# Editing a nanobody against a bacterial GIY-YIG nuclease family protein

Target sequence: MPDHSYWVYIVASGPCGWLYIGMTNDLVRRIGEHKHGQIDGYSRERGTDRLVWYEHHRYVDQAILREKRIKRWLRTWKFALIEESNPHWADLYGDLLAGGSAARSA

Starting nanobody: EVQLVESGGGLVQPGGSLTLSCAASGFTFSDLAFAWYRQAPGKKRELVAGVDDKGVEPYMDSVKGRFTISRDNAKNSVYLQMNSLRAEDTAVYYCAAIEEESDREYYWGQGTLVTVSS

Folding the sequences together gives this model.
Amino acid sequence: MPDHSYWVYIVASGPCGWLYIGMTNDLVRRIGEHKHGQIDGYSRERGTDRLVWYEHHRYVDQAILREKRIKRWLRTWKFALIEESNPHWADLYGDLLAGGSAARSA
Amino acid sequence: EVQLVESGGGLVQPGGSLTLSCAASGFTFSDLAFAWYRQAPGKKRELVAGVDDKGVEPYMDSVKGRFTISRDNAKNSVYLQMNSLRAEDTAVYYCAAIEEESDREYYWGQGTLVTVSS
């Protein structure tokens, strides 16, 4: 069976800022679209273009379920999720472009 | 007045289990979200698990699969079942109640100490 990759992700306007939660099968392209204002009016208007969290899923139905669950969380619960792995809200996109190997950080 | 009282903390060995309880009074319990937070010495208070009025239950990755939050609206109580406990789970555990969709009005209990040590 061919392997497939799906990502649930969060982009932010900055630390403790506006958040956008999404799901994609091509994370690099999708975050590039956020950064160029090519995603819906909310994301473009709020400037949610800093990748602050992502999670890989092999199966699309698990990614969809995870995305839907996270969207319903209280705002501060979403902050806690981000800060567990990324306490300084660093933009993780550079690590993705570099292939993610040596540049991934906690 | 709004009151939250935690109980069930104690000393437990690694791999053990505890159930924490939080009794709430002075609210319309069914309209609120609740959460357990914990604070280890020298660390910031961190979310462990939550449950909102619609049954959405976030878990932090550090406890997912080991801890289960639940609520009993008839008893005005919230529970945290903690299994497979580790030394890193040692902390004071706080129950919190959250009003309003803005998520700005938190009410806190006094905390209950959980110590995981051999």
């Amino acid at each position: 069976m061919p392997d497939h990759s799906y990502w649930v992700y969060i982009v932010a306007s900055g630390p403790c800022g506006w958040l956008y939660i999404g799901m994609t099968n091509d994370l690099v392209r999708r975050i590039g679209e956020h950064k160029h204002g090519q995603i819906d009016g909310y994301s473009r208007e709020r400037g949610t273009d800093r990748l602050v969290w992502y999670e890989h899923h092999r199966y699309v139905d698990q990614a969809i379920l995870r995305e839907k669950r996270i969207k319903r969380w209280l705002r501060t619960w979403k902050f806690a999720l981000i800060e567990e792995s990324n306490p300084h809200w660093a933009d993780l996109y550079g690590d993705l472009l570099a292939g993610g190997s040596a540049a991934r950080s906690a | 007045e709004v009151q939250l009282v935690e109980s069930g903390g104690g000393l437990v060995q690694p791999g053990g289990s505890l159930t924490l309880s939080c009794a709430a009074s002075g609210f319309t319990f069914s309209d609120l979200a609740f959460a357990w937070y914990r604070q280890a010495p020298g660390k910031k208070r961190e979310l462990v698990a939550g449950v909102d009025d619609k049954g959405v239950e976030p878990y932090m990755d550090s406890v997912k699969g080991r801890f289960t939050i639940s609520r009993d609206n008839a008893k005005n109580s919230v529970y945290l079942q903690m299994n497979s406990l580790r030394a890193e789970d040692t902390a004071v555990y706080y129950c919190a109640a959250i009003e309003e969709e803005s998520d700005r009005e938190y009410y806190w209990g006094q905390g209950t100490l959980v110590t995981v040590s051999s």

The site is largely helical, centred on target residues Arg72 to Glu84, with Trp73 and Leu74 in a loop. Initially, binder residues Ala33, Ala35, Leu47, Asp52, Pro58 and Ile98 surround target Trp77.

Every structure and binding outcome here is computed, not measured. Numbering is sequential along each chain. Each round edits the baseline, the best binder so far.

## Round 1: Ala35 to Gly, Ile98 to Asn

Problem: Are these edits likely to harm binding?

Solution: Yes, likely harmful, so the baseline stays. Ala35 in CDR1 rests against target Trp77, and Ile98 in CDR3 against target Leu74 and Trp77. The variant has no reliable pose, but losing a methyl group and introducing a polar amide may weaken this nonpolar packing.

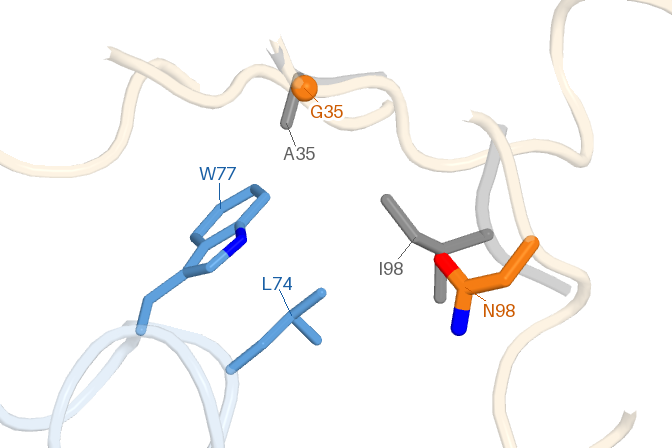
Ala35 to Gly and Ile98 to Asn are overlaid on the baseline pose, with old side chains gray, new ones orange, and target Leu74 and Trp77 blue. Each close-up shows one of several predicted models, with close polar atoms joined by dashes; some don't hold up in repeat predictions, and the text doesn't count them.

## Round 2: Gly50 to Leu, Asp52 to Tyr

Problem: Is the effect on affinity positive, negative, or null?

Solution: Negative, as modelled, and neither edit is kept. In CDR2, Gly50 grazes target Trp77 and Asp52 lies against it. The variant cannot be placed confidently; the larger side chains may crowd the ring.

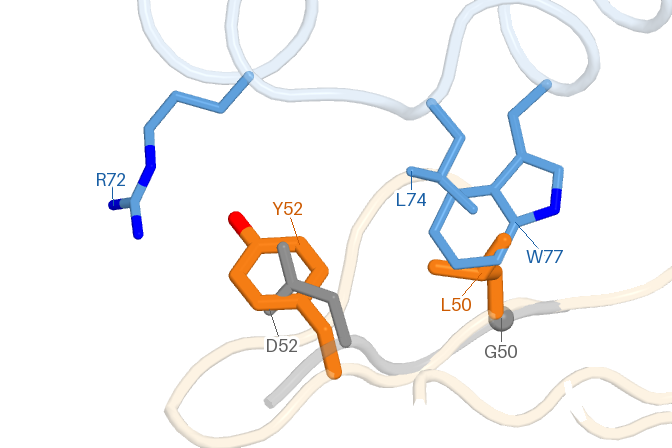
Gly50 to Leu and Asp52 to Tyr are overlaid on the baseline pose beside target Arg72, Leu74 and Trp77.

## Round 3: Ala35 to Lys, Lys54 to Gly

Problem: Assess whether this pair damages binding.

Solution: It does; predicted binding suffers, and the baseline stands. Lys54 in CDR2 only brushes target Arg72, whereas Ala35 sits against target Trp77, where a long, charged lysine plausibly fits poorly. No dependable pose confirms this.

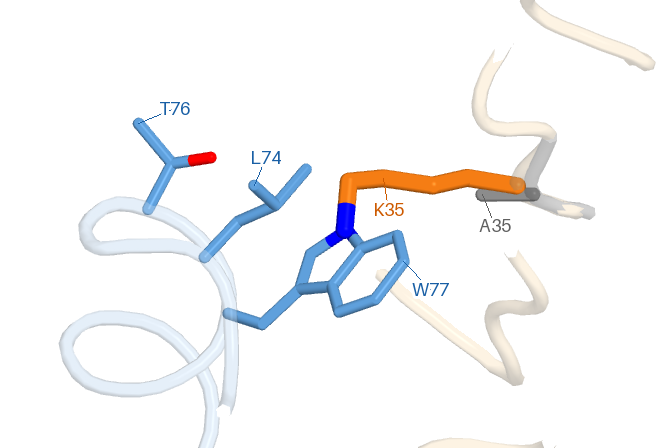
Ala35 to Lys is overlaid on the baseline pose beside target Leu74, Thr76 and Trp77.

## Round 4: Asp52 to Thr, Ile98 to Ala

Problem: Is this combination likely to be harmful?

Solution: No, likely very beneficial, and it becomes the baseline. Thr52 keeps the contact with target Trp77, while Ala98 leaves that ring but still meets target Leu74. Less charge and bulk around the ring may improve the fit, though neither edit is tested alone.

The binder also shifts. Among other changes, its Asp103 gains a backbone hydrogen bond with target Arg75, while its Val56 and Met60 lose contact with target Arg72 and Leu81, respectively.

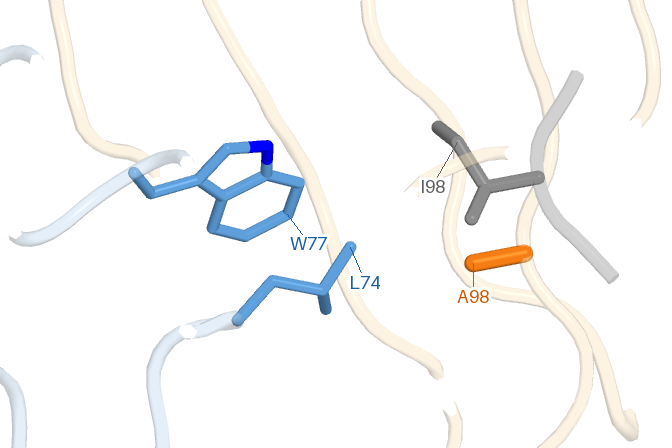
Ile98 to Ala appears beside target Leu74 and Trp77.

## Round 5: Lys54 to Asp, Glu101 to Asp

Problem: Does affinity rise, fall, or hold?

Solution: Predicted affinity rises, and both edits carry forward. Lys54 puts a positive charge near target Arg72, whereas the negative Asp54 forms a salt bridge with it. This probably explains the gain, since CDR3 position 101 makes no lasting contact before or after.

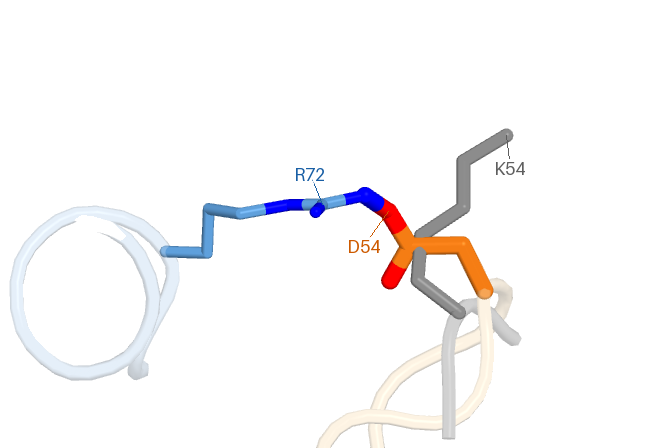
Lys54 to Asp appears beside target Arg72.

## Round 6: Ala98 to Val, Arg104 to Ser

Problem: Assess whether these CDR3 edits damage binding.

Solution: They do; modelled binding suffers greatly, and both are dropped. In the baseline, Ala98 touches target Leu74 and Arg104 touches target Thr76. Branched valine may crowd its position, or serine may lose packing; the variant's uncertain pose cannot settle which.

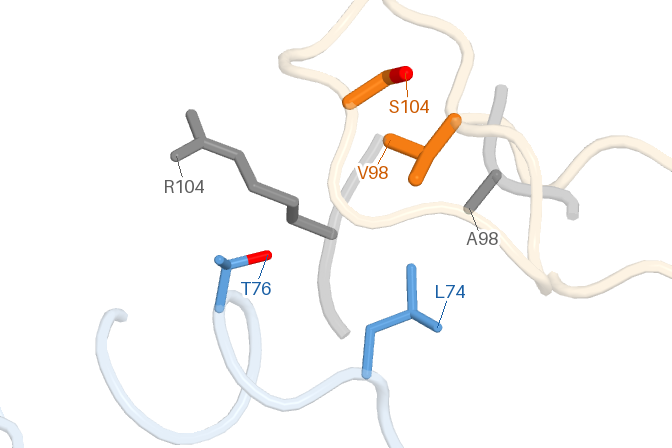
Ala98 to Val and Arg104 to Ser appear with target Leu74 and Thr76.

## Round 7: Gly50 to Arg, Ala98 to Ile

Problem: Are these edits likely to hurt binding?

Solution: Yes, likely very harmful, so the baseline stays. Both add bulk, where Gly50 skims target Trp77 and Ala98 meets target Leu74. No trustworthy pose emerges, but crowding would fit rounds 2, 4 and 6.

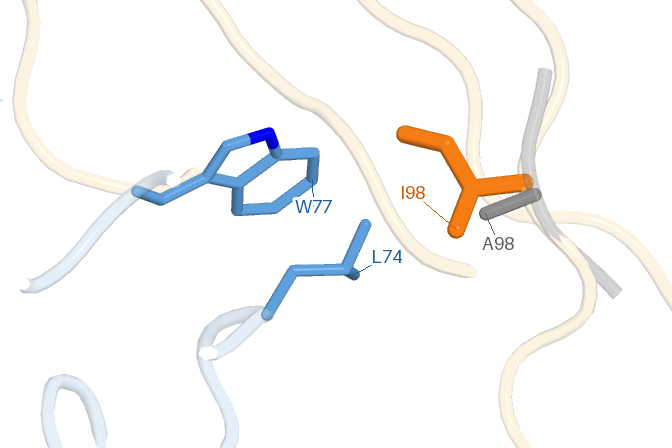
Ala98 to Ile is overlaid on the baseline pose beside target Leu74 and Trp77.

## Round 8: Ala33 to Val, Val56 to Met

Problem: Is this pair's effect positive, negative, or null?

Solution: Strongly negative in prediction, and neither edit stays. Ala33 in CDR1 lightly touches target Leu74 and Trp77, while Val56 in CDR2 lies against target Arg69 and Arg72. Larger side chains may not fit, although the variant's placement is unresolved.

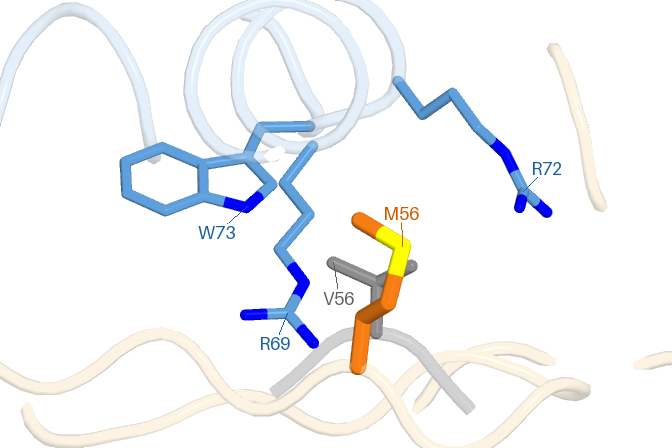
Val56 to Met appears with target Arg69, Arg72 and Trp73.

## Round 9: Pro58 to Ala, Glu100 to Lys

Problem: Assess whether this combination impairs binding.

Solution: It doesn't; predicted binding improves greatly, giving a new baseline. Ala58 in CDR2 retains proline's contacts with target Trp73 and Trp77, while CDR3 position 100 has no steady contact either way. Binder Glu57 gains a backbone hydrogen bond to target Trp73, and binder Ser62 a hydrogen bond to target Glu84, although packing against target Leu74 is lost. Removing proline's ring may let the backbone settle, but the charge reversal could also contribute.

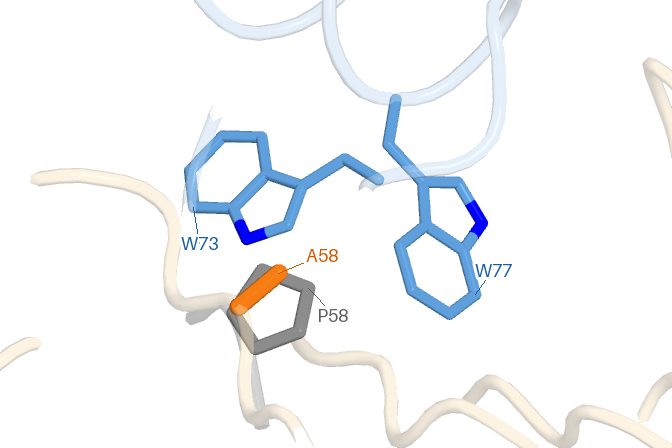
Pro58 to Ala appears beside target Trp73 and Trp77.

## Round 10: Val56 to Asp, Glu57 to Thr

Problem: Are these CDR2 edits likely to be harmful?

Solution: Yes, likely harmful, and both are discarded. Asp56 gains a salt bridge with target Arg72 but gives up valine's packing against target Arg69 and Arg72. Thr57 loses the backbone hydrogen bond to target Trp73. The new charge pair apparently cannot repay those losses.

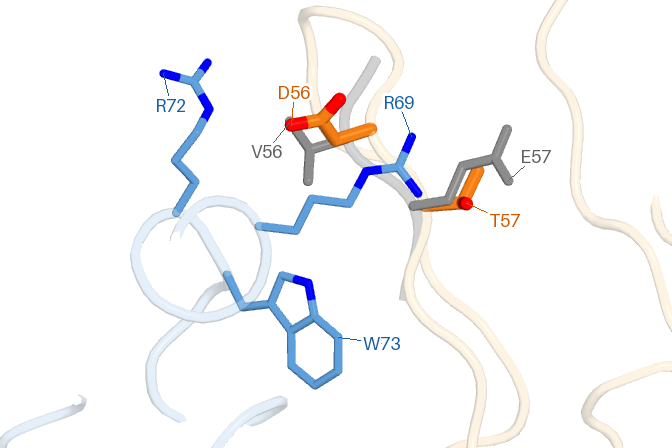
Val56 to Asp and Glu57 to Thr appear with target Arg69, Arg72 and Trp73.

## Round 11: Asp103 to Glu, Arg104 to Ser

Problem: Is the effect on affinity positive, negative, or null?

Solution: Roughly null, as computed, so the baseline remains. Glu103 keeps the packing against target Arg75 and the backbone hydrogen bond with target Thr76, which Ser104 still touches. Serine's tolerance here points toward Val98 as the trouble in round 6.

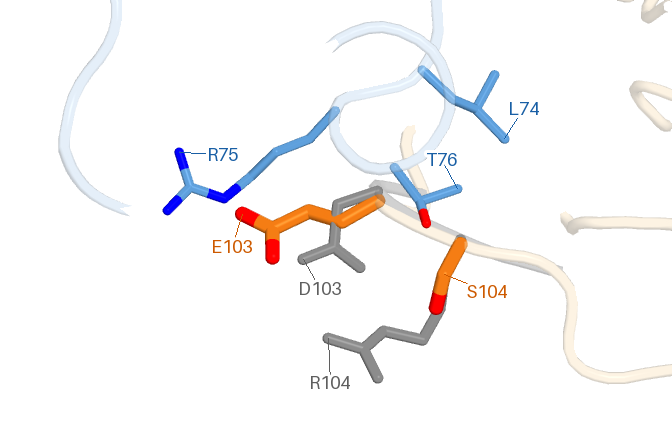
Asp103 to Glu and Arg104 to Ser appear with target Leu74, Arg75 and Thr76.

## Round 12: Ser102 to Ile, Asp103 to Trp

Problem: Assess whether these edits damage binding.

Solution: They don't; predicted binding is stable, and the baseline is unchanged. Ile102, like serine, only grazes target Leu74. Trp103 keeps aspartate's contacts and adds packing against target Thr76 without evident benefit, perhaps because the backbone hydrogen bond matters more.

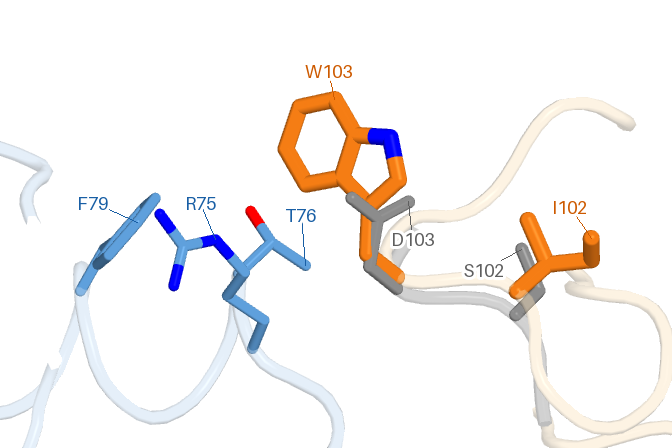
Ser102 to Ile and Asp103 to Trp appear with target Arg75, Thr76 and Phe79.

## Round 13: Val51 to Phe, Ala58 to Phe

Problem: Is this pair likely to harm binding?

Solution: Yes, likely very harmful, and it is dropped. Position 51 still only brushes target Trp77, and Phe58 still meets target Trp73 and Trp77. However, binder Glu57 loses its hydrogen bond to target Trp73, and binder Met60 leaves target Leu81. The added rings may displace these neighbours.

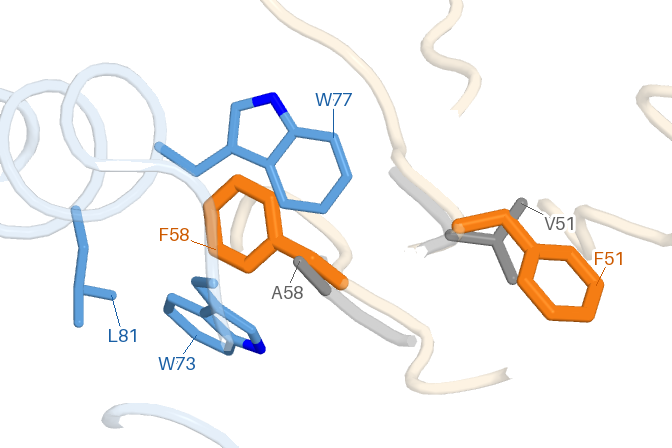
Val51 to Phe and Ala58 to Phe appear with target Trp73, Trp77 and Leu81.

## Round 14: Phe34 to Ile, Arg104 to Ser

Problem: Do these edits raise, lower, or preserve affinity?

Solution: Expected affinity is about the same, so the baseline stays. CDR1 position 34 hardly reaches target Trp77 with either side chain, and Ser104 preserves arginine's contact with target Thr76.

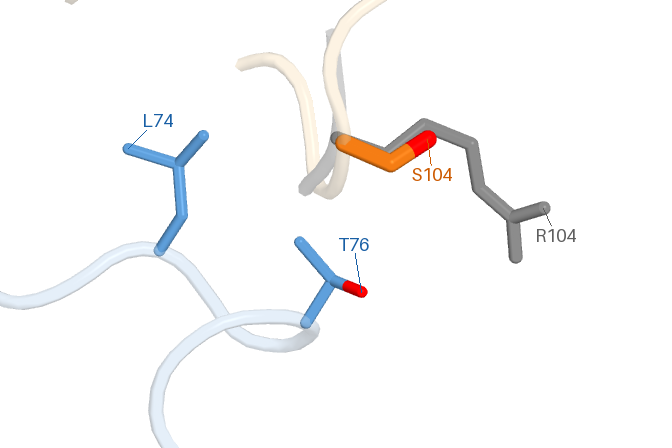
Arg104 to Ser appears with target Leu74 and Thr76.

## Round 15: Glu57 to Pro, Ser102 to Arg

Problem: Assess whether this combination weakens binding.

Solution: It doesn't; modelled binding holds steady, and neither edit is adopted. Pro57 keeps the backbone hydrogen bond to target Trp73 and adds contact with target Arg69, without apparent gain. Position 102 remains at the fringe of target Leu74.

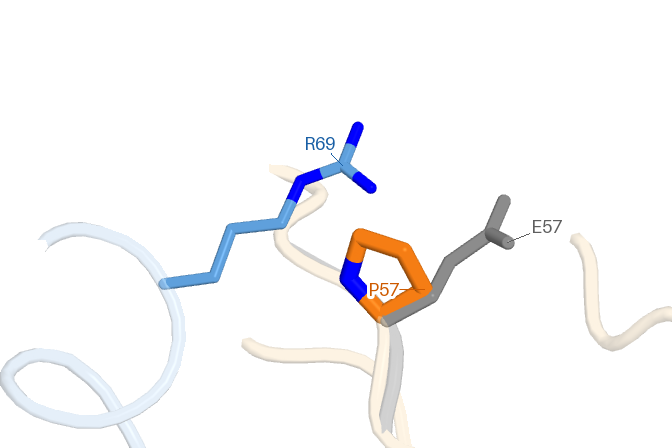
Glu57 to Pro appears beside target Arg69.

## Round 16: Glu57 to Pro, Arg104 to Lys

Problem: Are these edits likely to be harmful?

Solution: No, likely neutral, and the baseline stands. Pro57 again meets target Arg69 and keeps the bond to target Trp73, suggesting that glutamate's side chain is dispensable. Lys104 retains arginine's charge and its contact with target Thr76.

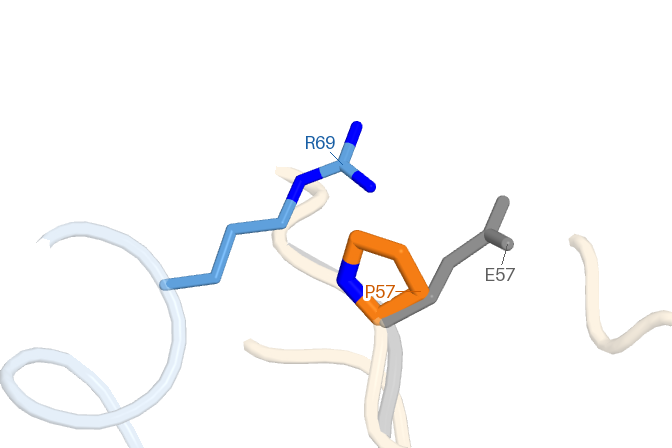
Glu57 to Pro is shown with target Arg69.

## What this target wants from a binder

The best design comes from round 9 and is predicted to bind far better than the start. It carries Asp52 to Thr, Lys54 to Asp, Pro58 to Ala, Ile98 to Ala, Glu100 to Lys and Glu101 to Asp.

Final sequence: EVQLVESGGGLVQPGGSLTLSCAASGFTFSDLAFAWYRQAPGKKRELVAGVTDDGVEAYMDSVKGRFTISRDNAKNSVYLQMNSLRAEDTAVYYCAAAEKDSDREYYWGQGTLVTVSS

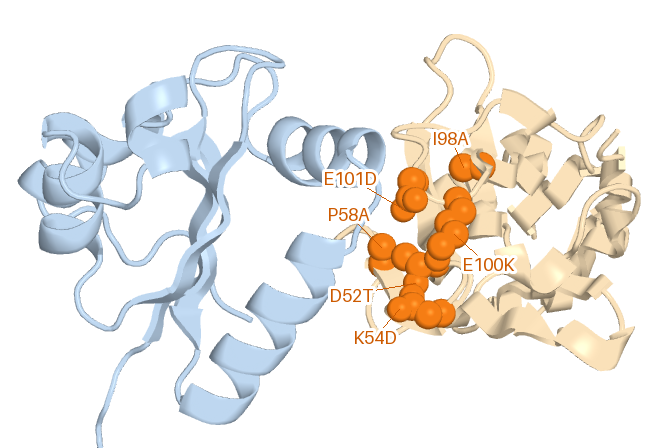
The final complex shows the target pale blue, the binder pale orange, and side chains differing from the start as orange spheres.

The predictions favor compact, uncharged binder residues around target Trp77: Ala33, Ala35, Thr52 and Ala58, with Gly50 and Ala98 nearby. They also favor an acid at binder position 54 for target Arg72, and valine at 56 against target Arg69 and Arg72. The untested framework residues Leu47 and Met60 supply nonpolar packing around target Ala80, while binder Asp61 and Ser62 hydrogen-bond to target Glu84.

Binder positions 57 and 103 appear to work mainly through backbone hydrogen bonds to target Trp73 and Thr76, and binder positions 102 to 104 tolerate varied side chains.

Because the edits come in pairs, individual preferences remain inferences. Still, the predictions argue against added bulk at binder positions 33, 50, 58 and 98, replacing Ala35 or Val56, and disturbing the backbone hydrogen bond at 57.